Shaping a nanobody against a Kribbella nuclease superfamily protein

The target is a PD-(D/E)XK nuclease superfamily protein from Kribbella, possibly a single domain of it. Its site combines a helix, a stretch of strand and nearby loops. The binder is a nanobody of 121 residues. Every structure and binding outcome here comes from computation, and none has been measured.

Target sequence: MNFGIAMSTLAGENPLALKLYLLTRTGNVDYDEAAAMVVAACELWPARAIAAASHAAEPDAEWTSPNHSTCDLIGLAAEGITPRVLLIDVKGC

Starting nanobody: EVQLVESGGGTVQPGGSLRLSCEVSGTDVDKADVGWDRQAPGKQRELVATIIGKDVTYYADSVKGRFAISRDKDKNTVYLEMNNLKPEDTAVYYCDVETYDKKSRIFTDSWGQGTQVTVSS

The two are predicted to dock like this:
Amino acid sequence: MNFGIAMSTLAGENPLALKLYLLTRTGNVDYDEAAAMVVAACELWPARAIAAASHAAEPDAEWTSPNHSTCDLIGLAAEGITPRVLLIDVKGC
Amino acid sequence: EVQLVESGGGTVQPGGSLRLSCEVSGTDVDKADVGWDRQAPGKQRELVATIIGKDVTYYADSVKGRFAISRDKDKNTVYLEMNNLKPEDTAVYYCDVETYDKKSRIFTDSWGQGTQVTVSS
Repeated sequence: MNFGIAMSTLAGENPLALKLYLLTRTGNVDYDEAAAMVVAACELWPARAIAAASHAAEPDAEWTSPNHSTCDLIGLAAEGITPRVLLIDVKGC
Repeated sequence: EVQLVESGGGTVQPGGSLRLSCEVSGTDVDKADVGWDRQAPGKQRELVATIIGKDVTYYADSVKGRFAISRDKDKNTVYLEMNNLKPEDTAVYYCDVETYDKKSRIFTDSWGQGTQVTVSS
């Protein structure tokens, strides 16, 4: 996804920039499972949906439930970044 | 060694439809993020549609309701159905695939050479 990007601008507002969310599993994480993800998304629930859709997110429910993972706003994505998983922290050696 | 071959472009009248295809080899389209970009003359390349992970889709506002992205696991092919085409949809369309390698922890992008779509009034 390293290609040209078009962004829309809201009237009277700063240009839309996606937010960066850090999702972190709070329970037990098995070997070779994702323990955390950084996701670019417009809001918290889309961020959880993107994380759960990731091919590294085998227990989907762990990413969509606040009882099993936290989802924290940690910043703004660079202009032109589209919704996506940016980083996966895989538990292992 | 991911390879992508786009097809299905052509010239159509406004209101027409086209279906773009992207045959993928070297990776499983079911295990990658897949998408379509386009670049019109004199403009920057823009995201048109993407399937993130298993089933999260995003579309550019300019194509919502008119375009539909899908993939076929059996044919390892990504599709873009384009309906109600407009002159502003004229562009070279590129298929792209992003894969994640768990061992290296690196995302890798691959894309094809593009297929021309022309909507003339």

Numbering runs sequentially along each chain, with no antibody scheme. At the start, the binder's CDR2 loop lies against target I50, A53 and P83, while CDR3 follows the target from R84 to V90. Each round makes one or more swaps in the running best, initially this starting design.

The first round combines T57I, Y58M and E98N. Binder T57 has no lasting target contact, Y58 rests on target I50 and P83, and binder E98 forms a salt bridge with target R84. In this variant, the predicted bond with the target is stronger than in the starting design, and all three swaps are carried forward. The nanobody shifts, bringing its K54 against target H55. Binder I57 stays clear of the target, M58 takes over the tyrosine's contacts, and N98 only grazes target R84. Flexible methionine may suit that nonpolar patch, but no swap can be credited alone.

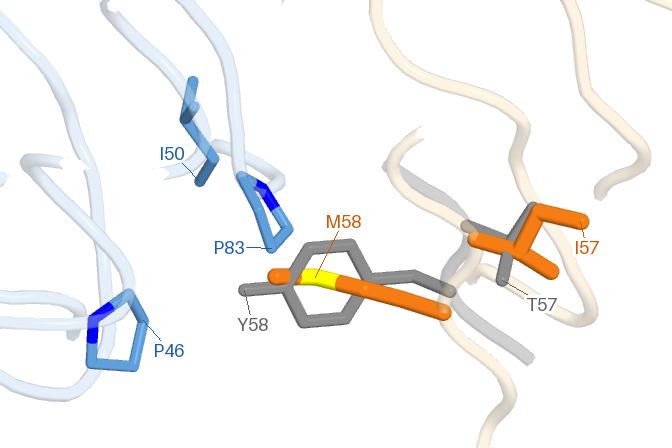
Y58M and T57I near target P46, I50 and P83, with old side chains gray, new ones orange and target residues blue. Dashes in these pictures mark polar contacts in a single prediction; a bond that most other predictions lack is treated as absent in the text.

Next comes F107W in CDR3, where the phenylalanine lies along target V85, L86, L87 and I88. What follows for predicted binding is severe impairment. The variant has no reliable placement on the target. Tryptophan is also aromatic, but its larger double ring may not fit against this strand.

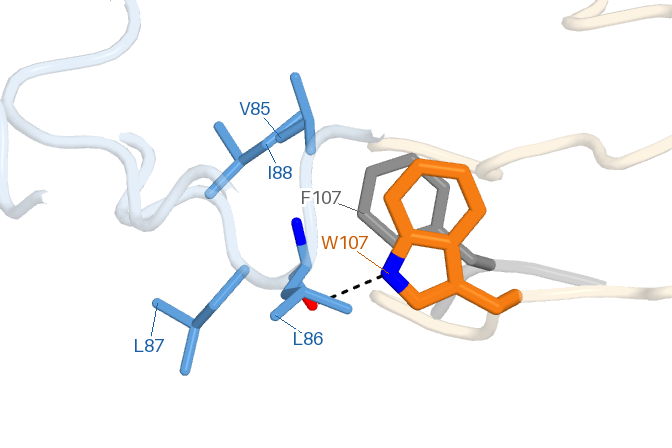
F107W beside target V85, L86, L87 and I88.

The following round makes I52M, G53R and Y100K. Binder I52 touches target I50 and P83, binder G53 brushes target A53 and H55, and binder Y100 leans on target I88. In silico, affinity declines sharply relative to the running best, and no dependable binding position emerges. Arginine could crowd the space glycine leaves, and lysine brings charge to a nonpolar contact, though the effects cannot be separated.

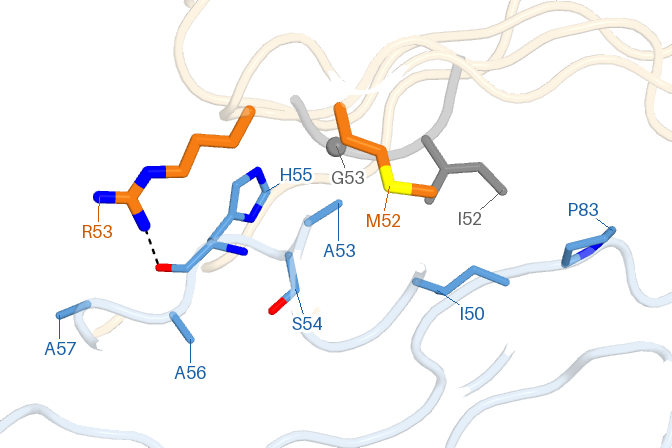
G53R and I52M near target I50, A53, H55 and P83.

F107L again replaces the binder ring that covers target V85 through I88. The modelled bond with the target is much weaker than in the running best, and the variant's placement is uncertain. Leucine keeps the hydrophobic character but is smaller and not flat. Taken with the tryptophan result, this suggests that the strand favors phenylalanine's particular size and shape.

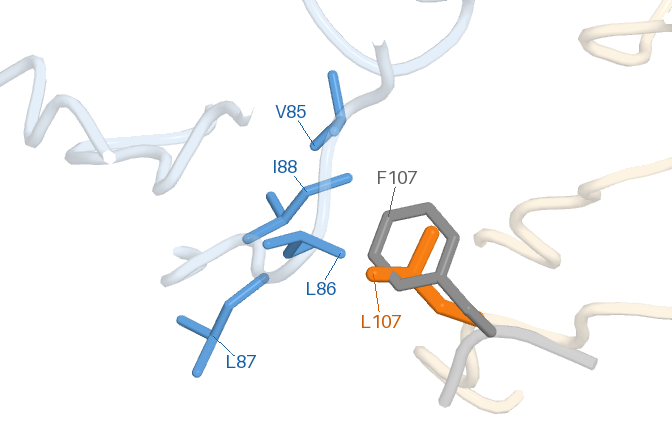
F107L beside target V85, L86, L87 and I88.

The binder is now changed by D33P, R105D and D109V. Its D33 skims target R84, its R105 hydrogen bonds to the backbone of target V90, and its D109 makes a salt bridge with target R84. Predicted binding suffers heavily, with no credible arrangement of the complex. Valine cannot keep the salt bridge, proline constrains CDR1, and the charge at binder position 105 is reversed. Any of these could contribute.

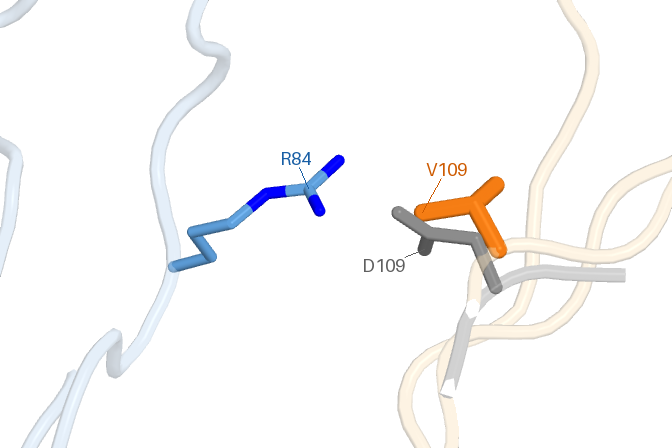
D109V near target R84, with the variant overlaid on the earlier design's pose.

G53Q, D55N and D109N come together. Binder G53 lightly touches target A53 and H55, binder D55 grazes target A53, and binder D109 pairs with target R84. Computed affinity falls far below the running best, and the nanobody finds no settled position. Asparagine resembles aspartate in shape but lacks its charge, so weaker pairing with the arginine is one plausible cause. Added bulk at binder position 53 is another.

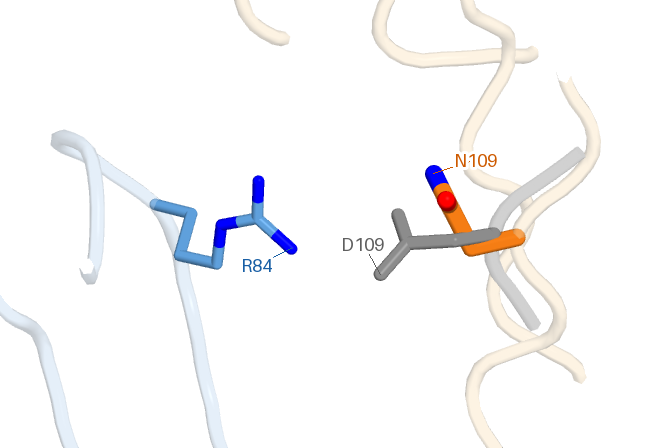
D109N near target R84, with the variant superimposed on the earlier design's pose.

Another round makes K31Y, D33G and K54R. Binder K31 and D33 sit at the fringes of target H55 and R84, respectively. Binder K54 hydrogen bonds to the target backbone at A52, A53 and S54, touches target A53 and H55, and forms a salt bridge with target D60. The bond with the target is predicted to be far weaker, with no trustworthy placement. Arginine preserves the charge but is bulkier, and glycine may loosen CDR1. The contacts do not single out a cause.

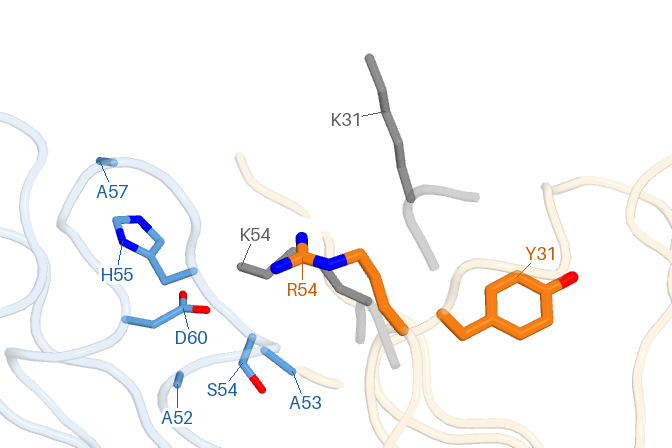
K54R and K31Y near target A52, A53, S54, H55 and D60.

I52W changes the CDR2 isoleucine that rests on target I50 and P83. The predicted effect on binding is enhancement, and this variant becomes the running best. The tryptophan meets target I50, A53 and R84, and the nanobody shifts. Binder D33 gains contact and a hydrogen bond with target S54, and framework D37 hydrogen bonds to target T82. Binder D30 loses its hydrogen bond to target H55, and binder K54 loses its contacts with target H55 and the S54 backbone. The broad ring probably covers the helix surface more fully and seats its neighbors differently.

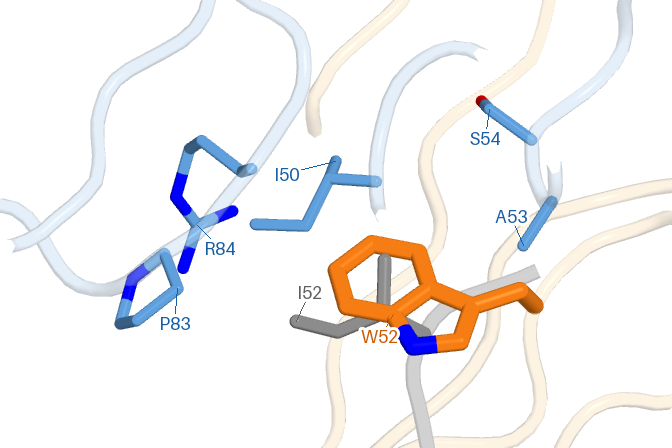
I52W among target I50, A53, S54, P83 and R84.

W52Q, N98T and R105G follow. Binder W52 contacts target I50, A53 and R84. Binder N98 now hydrogen bonds to target H55 and the V85 backbone, while binder R105 only brushes target V90, K91 and G92. In silico, affinity drops steeply, and no convincing complex forms. Glutamine gives up the aromatic surface and threonine may not reach asparagine's partners, but the blame cannot be divided among the swaps.

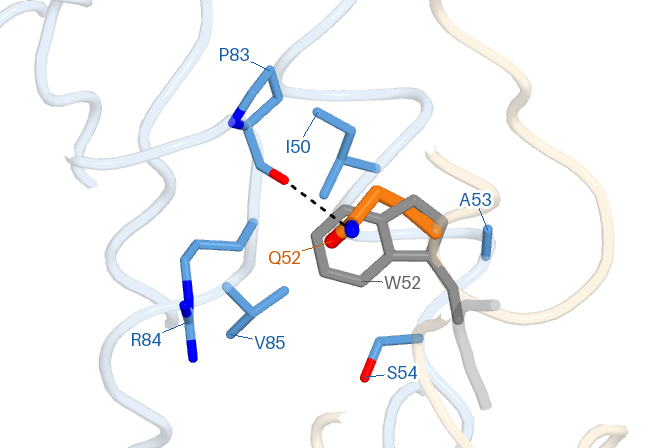
W52Q among target I50, A53, S54, P83, R84 and V85.

K54T replaces a well-connected binder lysine. At this stage it hydrogen bonds to the backbone of target A52, A53, A56 and E58, lies against A53, and forms a salt bridge with target D60. The modelled bond with the target is stronger than in the running best, so the swap is kept. Threonine concentrates on target A53, touching it and hydrogen bonding to its backbone. Binder W52 trades target R84 for S54, binder K102 settles against target D32, and binder D33 loses its hydrogen bond to target S54. A short polar side chain may fit the helix end more snugly, and an exposed salt bridge on a flexible lysine can be worth little.

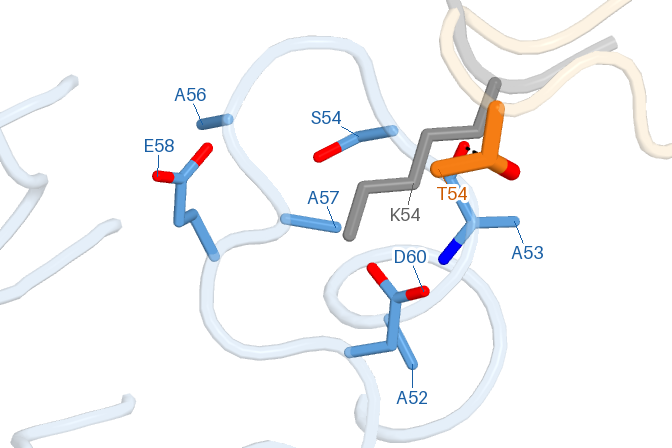
K54T near target A52, A53, S54, A56, E58 and D60.

D33Q alters the CDR1 aspartate, which now nestles against target S54 and H55 and hydrogen bonds to the H55 backbone. Severe impairment of binding is predicted, and the variant cannot be placed with confidence. Glutamine is both longer and uncharged, and either difference might upset this close polar contact.

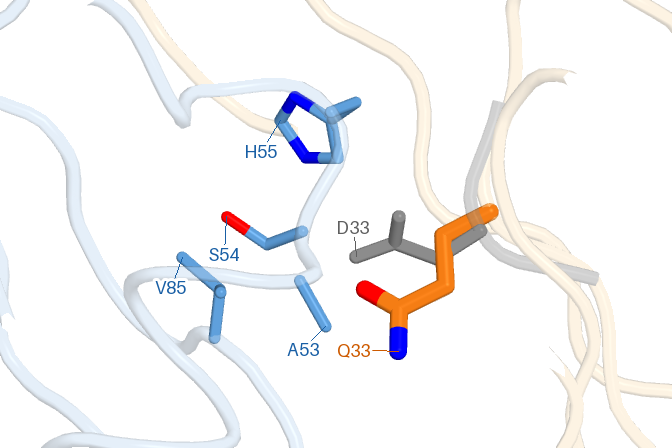
D33Q near target A53, S54, H55 and V85, with the variant overlaid on the earlier design's pose.

Y100E swaps the CDR3 tyrosine lying over target I88 and V90. Computed affinity declines greatly relative to the running best. Glutamate still touches target I88 but loses V90, and the nanobody shifts. Binder D33 lets go of target H55, although it regains a hydrogen bond to target S54. These nonpolar strand residues probably prefer a ring to a charged group, which would also fit the earlier variant containing Y100K.

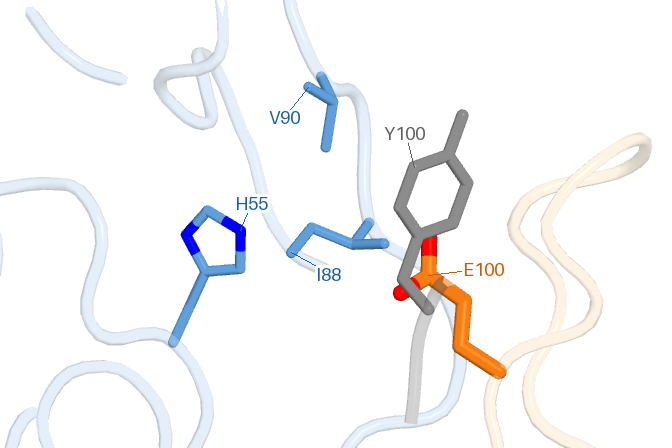
Y100E near target H55, I88 and V90.

T99P changes a binder threonine that has only slight contact with target H55. The bond with the target is expected to be much weaker than in the running best. Proline makes no lasting target contact, and in the shifted complex binder D33 loses target H55 and binder W52 moves from target S54 to R84. Proline restricts the backbone and removes its amide hydrogen, so it may distort CDR3 between the contacting residues N98 and Y100.

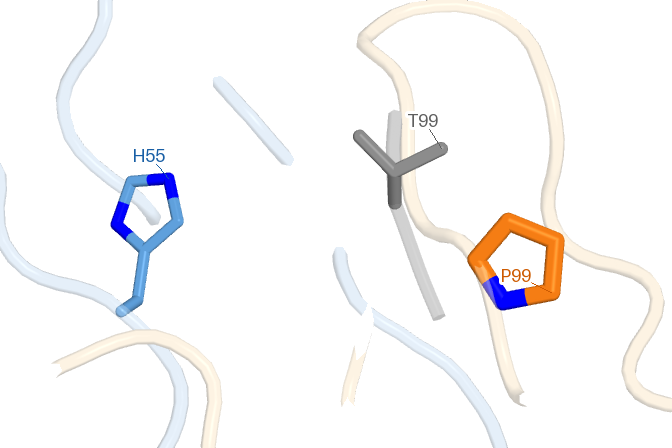
T99P near target H55.

D33E returns to the binder aspartate that touches target S54 and H55 and bonds to the H55 backbone. Predicted binding is badly impaired, with no reliable position for the nanobody. Glutamate keeps the charge and adds just one methylene group. Since glutamine has a similar length and a similar outcome, aspartate's short reach is probably what this spot needs.

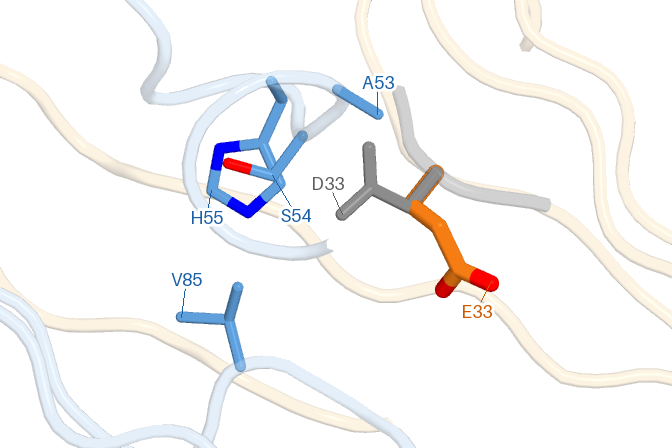
D33E near target A53, S54, H55 and V85, with the variant superimposed on the earlier design's pose.

N98S, K102Y and D109A all lie in CDR3. Binder N98 hydrogen bonds to target H55 and the V85 backbone, binder K102 touches target D32 and bonds to its backbone, and binder D109 pairs with target R84. In silico, affinity falls well below the running best. Serine merely grazes target R84, alanine has no steady partner, and tyrosine leaves target D32 to hydrogen bond with target H55 and touch V90. Binder D33 also loses target H55, and binder G53 loses its backbone bond to target A53. The new contacts apparently cannot repay these combined polar losses.

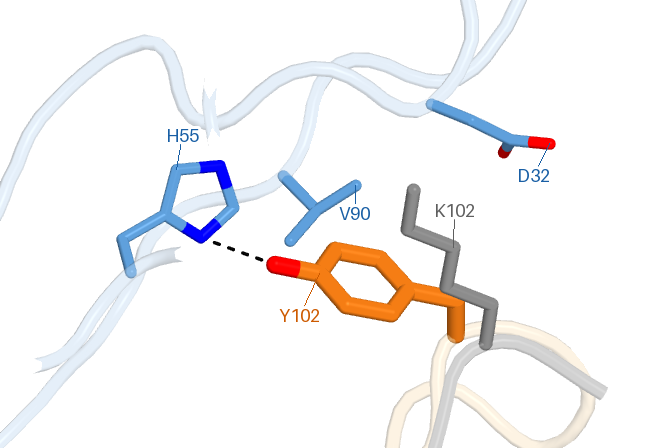
K102Y near target D32, H55 and V90.

D109R reverses the charge of the binder residue that forms a salt bridge with target R84. The predicted bond with the target is far weaker, and no dependable placement is found. Two arginines facing each other would likely repel. Every variant that removes this aspartate fares poorly, though only this one changes it alone.

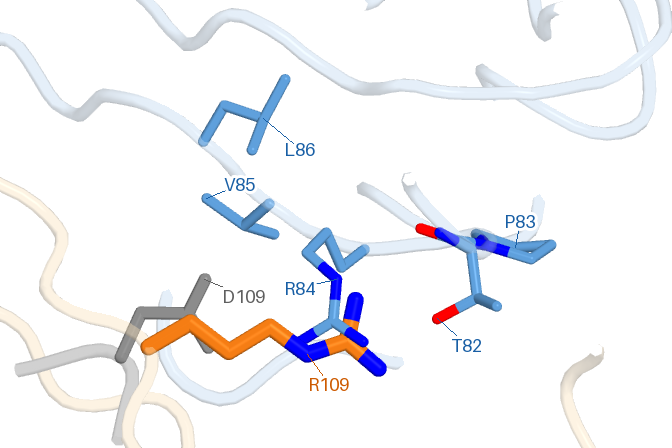
D109R near target T82, P83, R84, V85 and L86, with the variant overlaid on the earlier design's pose.

The overall best carries I52W, K54T, T57I, Y58M and E98N. It is predicted to bind far better than the starting design, with moderate confidence in the modelled interface.

Final nanobody: EVQLVESGGGTVQPGGSLRLSCEVSGTDVDKADVGWDRQAPGKQRELVATIWGTDVIMYADSVKGRFAISRDKDKNTVYLEMNNLKPEDTAVYYCDVNTYDKKSRIFTDSWGQGTQVTVSS

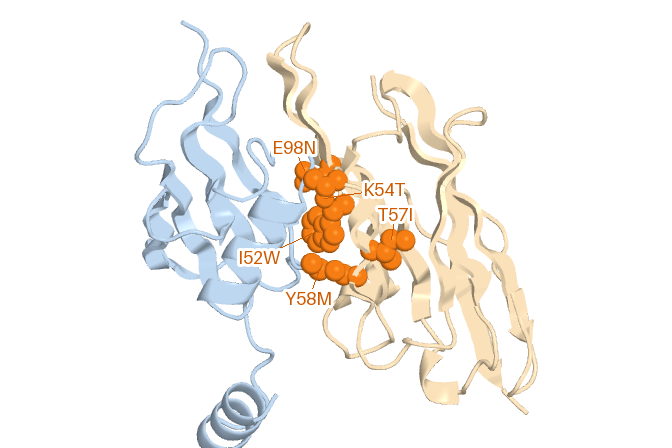
The whole final complex, with the target pale blue, the binder pale orange and the side chains that differ from the start as orange spheres.

For this target, the predictions favor a broad aromatic residue at binder position 52, against target I50, A53 and S54, and a small polar threonine at binder 54. Between them, binder G53 bonds backbone to backbone with target A53. Along the target strand from V85 to V90, they favor phenylalanine at binder 107 and tyrosine at binder 100. Target H55 is met by short polar side chains, aspartate at binder 33 and asparagine at binder 98, the latter never tested alone. Target R84 draws acidic partners: binder D109, along with the untested D37 and D96. Binder K102 reaches target D32, and framework Q44, R45 and L47 line the target loop from E79 to P83, though their individual worth is unknown. The predictions argue against resizing binder 107, lengthening 33, or placing charge at 100, proline at 99 or a positive residue at 109.